Nanobody recognition of a cyanate hydratase

The target is cyanate hydratase from Tylenchina, possibly a single domain of the enzyme: MTREEVTEKIRVGKVRNGLSWVSIAEKIGKSPEWTTAACLGQFPFSKEEAEKLGELFNLTNEDVAWLQVIPYRNVKHTVPEDPTLYRLHE

The binder is a nanobody, numbered sequentially along its chain, and it starts as: EVQLVESGGGLVQPGGSLRLSCAASGYSISDFDLGWYRQAPGKGREFVAAIFWDGATLYADSVKGRFTISRDNSKNTVYLQMNSLRAEDTAVYYCAAFDTYDVDYDYWGQGTQVTVSS

Backbone model:
Amino acid sequence: MTREEVTEKIRVGKVRNGLSWVSIAEKIGKSPEWTTAACLGQFPFSKEEAEKLGELFNLTNEDVAWLQVIPYRNVKHTVPEDPTLYRLHE
Amino acid sequence: EVQLVESGGGLVQPGGSLRLSCAASGYSISDFDLGWYRQAPGKGREFVAAIFWDGATLYADSVKGRFTISRDNSKNTVYLQMNSLRAEDTAVYYCAAFDTYDVDYDYWGQGTQVTVSS
């Protein structure tokens, strides 16, 4: 029912369907880095992006609506606060 | 370079058991969601089981209660214990590693054949 529940559906669905973040990003037309962060609950999706994710992960219309909601702050998952310190650019 | 190498496949009679291993090299699996998938001749790839970075497990309904996924991070290896094997379990089994938090690390093994026949 919440955005966190939809985030969990995407995380489980990614593994169930054997999808890479790159392939999901190609589906919605965004960078892999943005797509990963947004799918993990950091950014809202546009209507079009959310609908593509709904198709990809068999989400309900309610789930798709939650993907468009601006994320509520103060519910913490570890997010990159120093993104350059923990990444090797290939 | 990251590599995943499956082993443990073979020919087994119905009701038998096999244990598949998937050894990773070049990277630690502790940050990955890990899964087993299978592909029978003439069919698409089918999900079998996953173990997530936080230890949660997920099974396809067709294997639940018969297969157990586990991992040993000290050996950089994921396992699939397959019990009570049936003819419909015949397939090439693939392991895969998916990074939940970084875009660059989604890896697949070459596959190991499991054949269940009388």

The site is largely helical. It runs along target residues R11, V12, V15 and R16, through a loop at G18 to S20, and on to W21, P32, E33 and L40. The binder's CDR1, CDR2 and framework meet the first stretch, with Y37 hydrogen bonding to the backbone of target V15, while CDR3 follows the loop to W21 and beyond. All structures and binding outcomes here are computer predictions, not measurements. Each candidate is compared with the parent sequence, the best design up to that point.

The first candidate pairs A56L in CDR2 with F98L in CDR3, and the prediction is enhanced binding. Binder A56 has no stable contact, whereas leucine just reaches target E8, R11 and V12. At 98, the side chain shifts from target G18 and L19 to V15 and G18. Both leucines plausibly suit the nonpolar patch formed by the target's valines, though neither can be credited alone. Both enter the parent sequence.

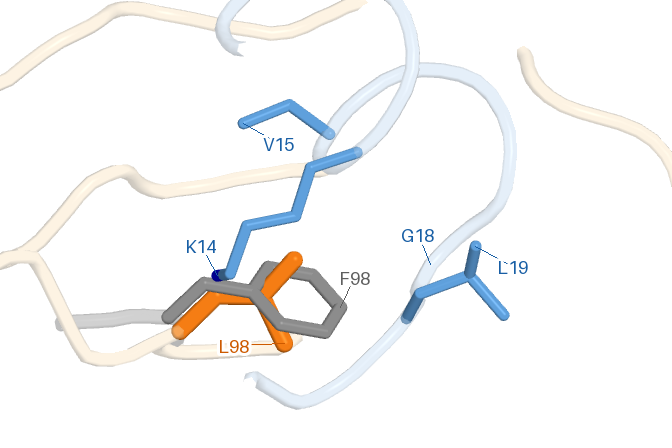
F98L near target V15, G18 and L19, with the old side chain gray, the new one orange and the target's residues blue. The close-ups each come from a single predicted structure, whose polar contacts are dashed; only those that persist from model to model count as bonds in the text.

The model suggests that L58Y, in CDR2, greatly hinders recognition. The parent's leucine rests against target V12, and with tyrosine the binder cannot be placed reliably. A long, rigid ring with a polar tip may fit poorly against this small hydrophobic side chain.

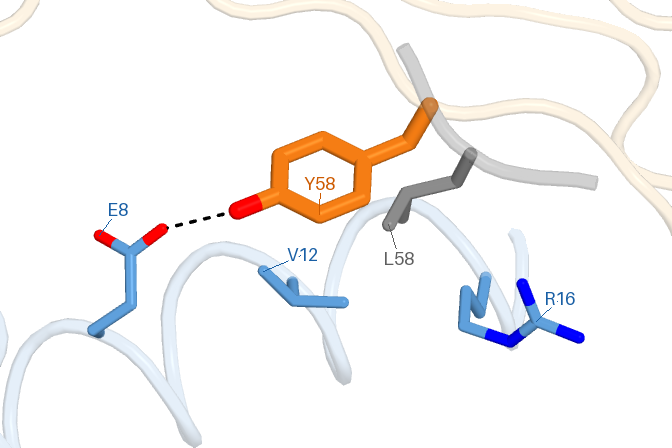
L58Y beside target E8, V12 and R16.

Swapped into the parent sequence, D54F, Y59S and L98I are predicted to impair binding severely. No dependable complex emerges. D54F removes the charge that pairs with target R11, Y59S shortens a residue near R16, and L98I moves a branch closer to the backbone opposite V15 and G18. Any of these could be responsible.

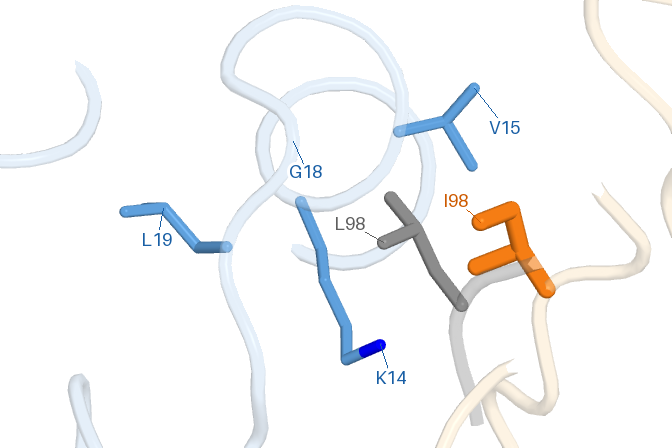
L98I beside target V15, G18 and L19.

With D33R, L58Y and D106Y, affinity is expected to fall sharply, and the binding mode is again uncertain. Binder D33, in CDR1, lies against target V15, and D106 against S20. An arginine might be repelled by this basic helix, but L58Y alone is enough to account for the loss.

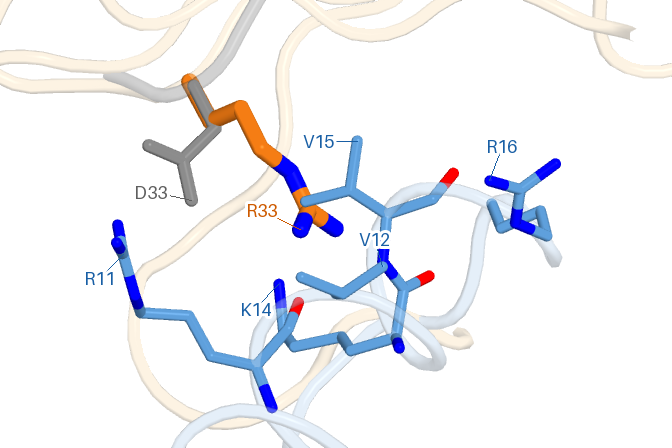
D33R, overlaid on the parent's pose, near target R11, K14, V15 and R16.

For L58F, Y101H and D102Y, the prediction is reduced binding. Binder F58 still meets target V12. H101 gives up the tyrosine's contact with L40 and only grazes W21 and T36, while Y102 settles against V22, P32 and E33. Binder V103 also leaves target P32, and W108 leaves G18. The new contacts appear not to repay these losses, but the blame cannot be divided among the edits.

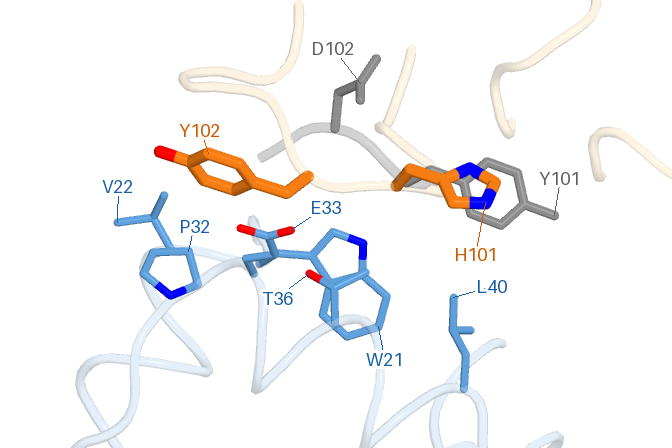
D102Y and Y101H among target W21, V22, P32, E33, T36 and L40.

According to the model, F52K in CDR2 strongly hinders recognition. The parent's phenylalanine covers target R11, V12 and V15, and the lysine variant finds no convincing placement. A positive charge beside an arginine, over two valines, is a likely cause.

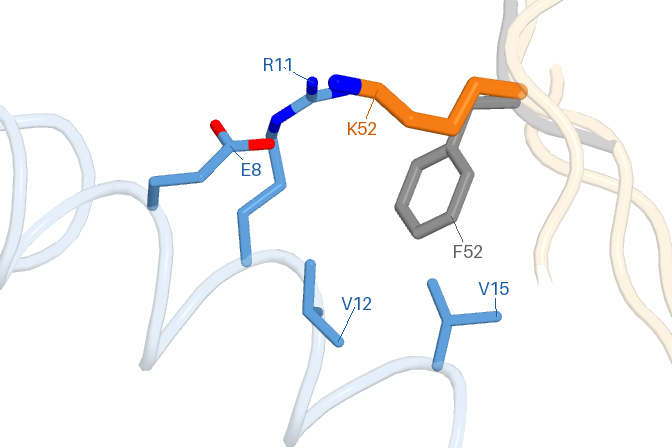
F52K, overlaid on the parent's pose, near target R11, V12 and V15.

Introduced into the parent, L58H impairs predicted binding. Histidine keeps the contact with target V12. Elsewhere, binder D99 gains a salt bridge to K14 and V103 loses P32. As with tyrosine, a polar ring seems a poorer partner for the valine than leucine is.

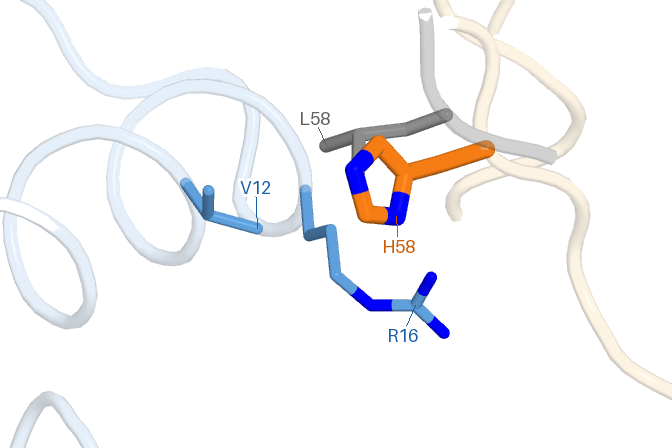
L58H beside target V12 and R16.

With D102Y alone, in CDR3, affinity will probably increase. The aspartate only skims target W21, the tyrosine only skims L88, and binder V103 loses P32, so the contacts do not explain the gain. The result does suggest that the earlier loss with this edit came from L58F or Y101H. Y102 joins the parent sequence.

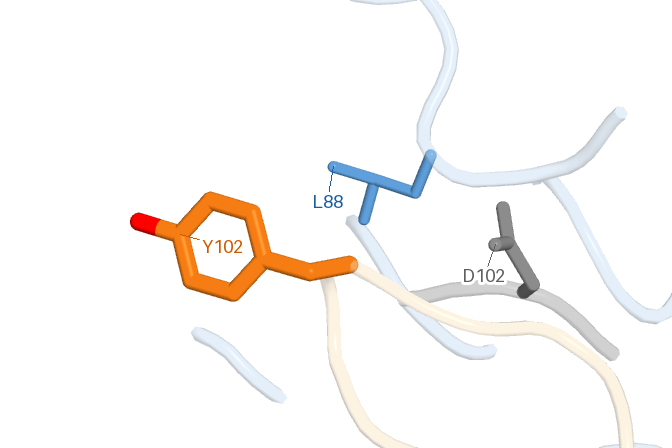
D102Y near target L88, with the old binder overlaid on the new pose.

The next candidate carries F52L and D106N, and the predicted effect on binding is negligible. Binder L52 holds target R11 and V15 but releases V12, while N106 sits more closely against S20. Binder L58 adds a contact with V15, and the backbone of Y59 hydrogen bonds to R16. These gains may simply offset the smaller side chain at 52. The parent is retained.

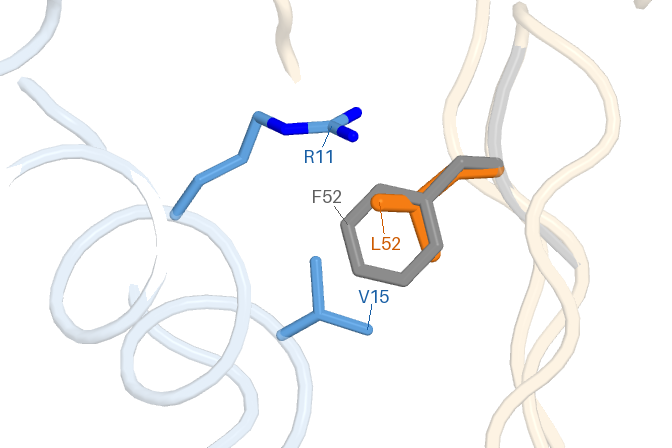
F52L beside target R11 and V15, with the old binder overlaid on the new pose.

The model suggests that F52E, L56I and D106N together hinder recognition. Binder E52 forms a salt bridge with target R11, but D54 loses its own, so one acid merely replaces another while position 52 stops covering the valines. I56 loses the leucine's light contacts. N106 adds hydrogen bonds to the backbone of G18 and L19, and its tolerance in the previous candidate points suspicion toward the CDR2 edits.

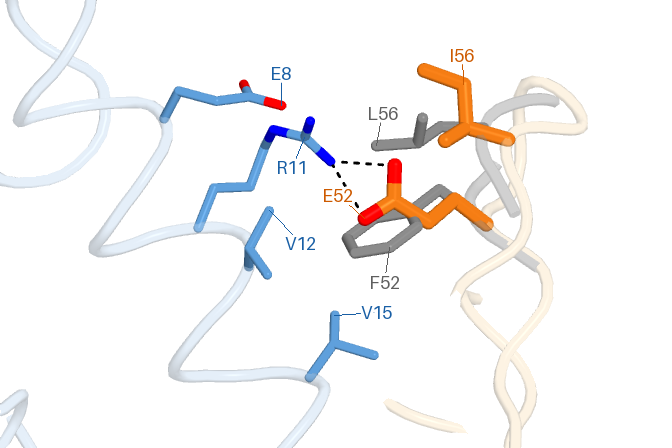
F52E and L56I near target E8, R11, V12 and V15.

Placed in the parent sequence, W53I, D54Y and L58P are expected to impair binding badly. The model yields no trustworthy arrangement. Binder W53 has only a glancing contact with target R11, but D54Y removes the salt bridge to that arginine, and proline may distort the strand that holds position 58 against V12. These effects cannot be separated.

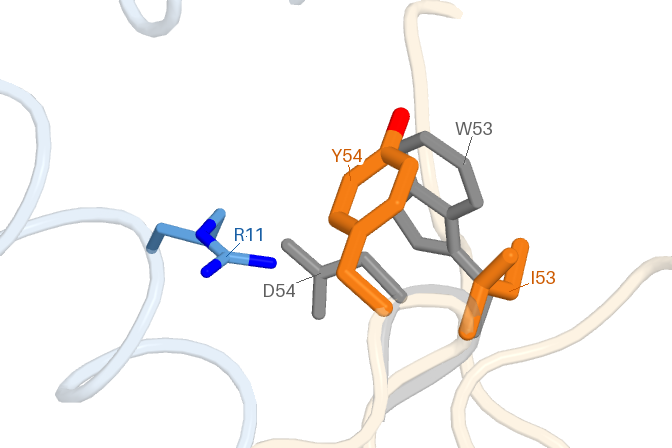
D54Y and W53I, overlaid on the parent's pose, near target R11.

Given F52Q and L58Y, affinity will probably drop steeply, and the complex is poorly defined. Both edits put polar groups where hydrophobic side chains cover target V12. Since L58Y is so damaging alone, little can be inferred about the glutamine.

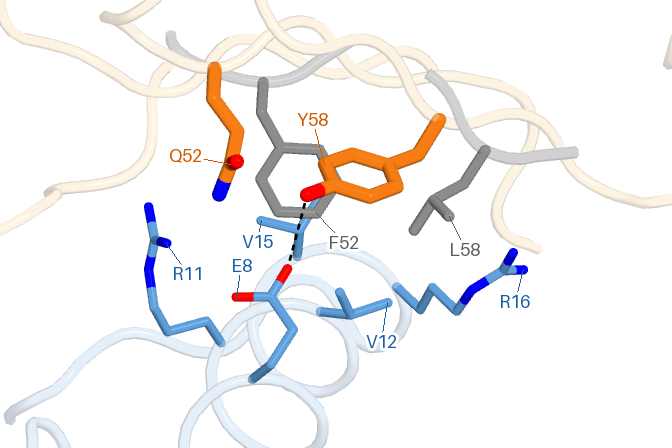
F52Q and L58Y near target R11, V12, V15 and R16.

For F52L by itself, the prediction is essentially unchanged binding. Leucine again keeps target R11 and V15 and gives up V12, and the backbone of binder Y59 again bonds to R16. Position 52 therefore seems to need hydrophobic character more than an aromatic ring. The parent stays as it is.

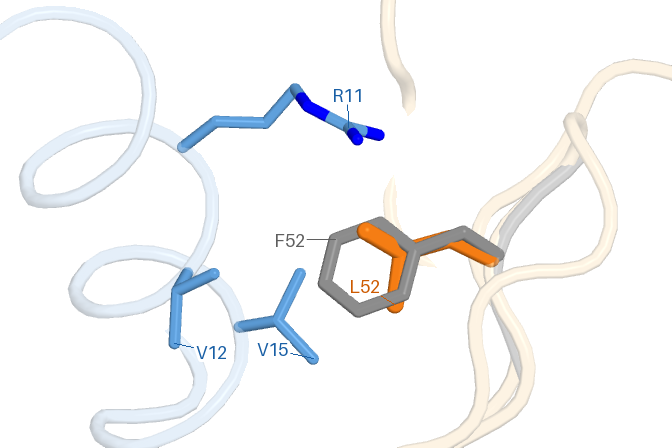
F52L beside target R11, V12 and V15.

The model indicates that F52Y, W53Y and D99N greatly hinder recognition. Binder D99, in CDR3, forms a salt bridge with target K14 and hydrogen bonds with both K14 and W21. Neutral N99 keeps only a backbone hydrogen bond with W21. Y52 loses V12, and Y53 brushes R11 and E81. Binder D33 takes over from D54 as the partner of R11, and V103 gains P32 and E33. The loss of the anchor at 99 is a plausible cause, though it is not tested alone.

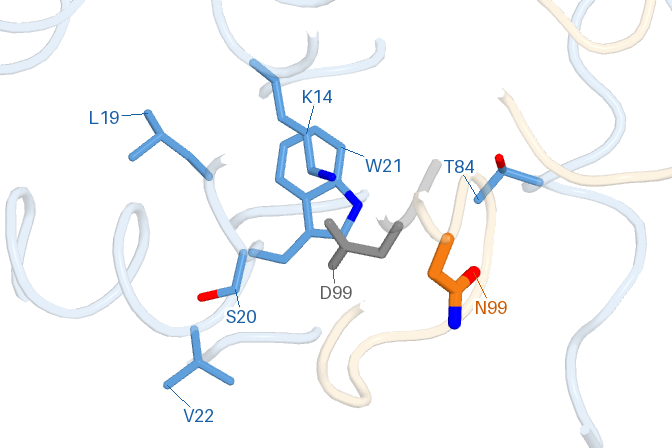
D99N beside target K14, S20 and W21.

Swapped into the parent sequence, F52L, W53D and D106N are predicted to boost binding greatly. Binder L52 meets target R11 and V15, N106 rests on S20, and V103 regains P32 and E33. Because F52L with D106N is neutral in the same parent, W53D makes the difference in this background. Like the tryptophan, D53 has only marginal contact with R11, so the contacts alone do not account for so large a gain. Added negative charge near the arginine is a reasonable explanation. All three edits are carried forward.

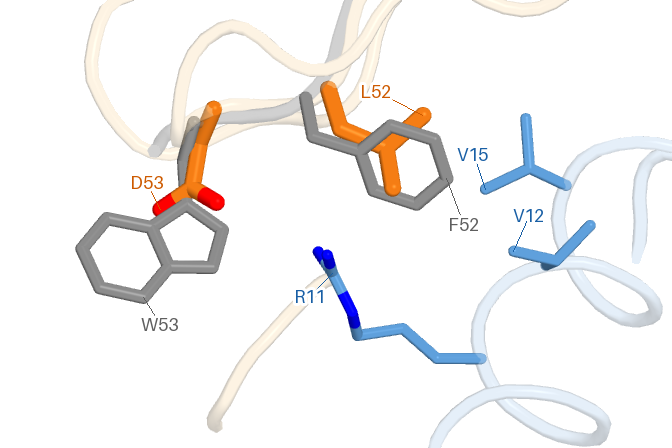
F52L and W53D near target R11, V12 and V15.

With Y59S, T100I and Y102I, affinity is expected to decrease. Binder S59 loses the backbone hydrogen bond to target R16. I100 keeps its backbone bond to W21, and I102 grazes W21 and T36, as the tyrosine does in this parent. Binder D53 gains a salt bridge to R11 and N106 a hydrogen bond to the backbone of L19, yet these do not compensate. The lost bond at 59 may matter, but no edit is isolated.

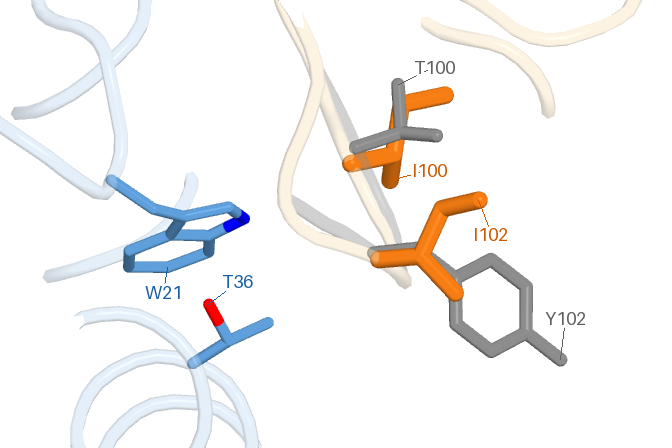
T100I and Y102I near target W21 and T36.

For A50V with L98Y, the prediction is greatly reduced binding, with no reliable placement on the target. Binder A50 lies just within reach of target V15, and L98 sits against G18. Both edits add bulk where the chains approach closely, so crowding is plausible, although the starting design does accommodate phenylalanine at 98.

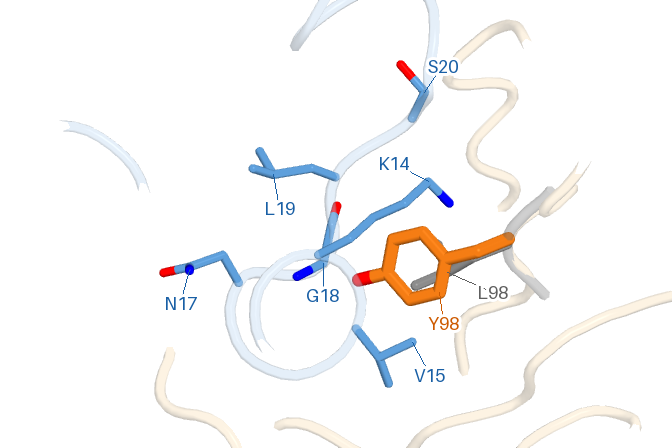
L98Y, overlaid on the parent's pose, near target V15, G18 and L19.

The best design overall carries F52L, W53D, A56L, F98L, D102Y and D106N. It is predicted to bind far better than the starting nanobody, with a confidently modelled interface. Its sequence is: EVQLVESGGGLVQPGGSLRLSCAASGYSISDFDLGWYRQAPGKGREFVAAILDDGLTLYADSVKGRFTISRDNSKNTVYLQMNSLRAEDTAVYYCAALDTYYVDYNYWGQGTQVTVSS

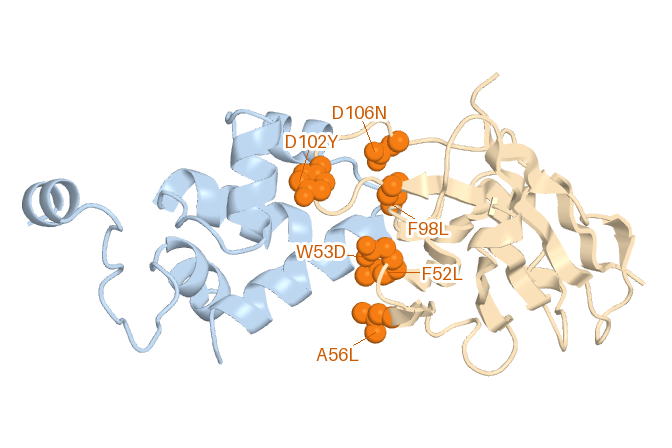
The final complex, with the target pale blue, the binder pale orange and side chains that differ from the start as orange spheres.

Against this target, the predictions favor hydrophobic cover for V12 and V15, flanked by acids facing R11 and K14. On the binder, that means leucine or phenylalanine at 52, leucine at 58, and aspartate at 53, 54 and 99. Leucines at 56 and 98 are favored as a pair, and tyrosine is preferred to aspartate at 102 for unclear reasons. Hydrogen bonds involving backbone atoms link binder Y37 to target V15, Y59 to R16, and D99 and T100 to W21. Binder D33, F47, V103, N106 and W108 complete the contact surface.

The clearest things to avoid are lysine at 52 and tyrosine or histidine at 58. Removing the charge at 54 or 99, or replacing L98 with isoleucine or tyrosine, also accompanies large predicted losses, though only in combination with other edits.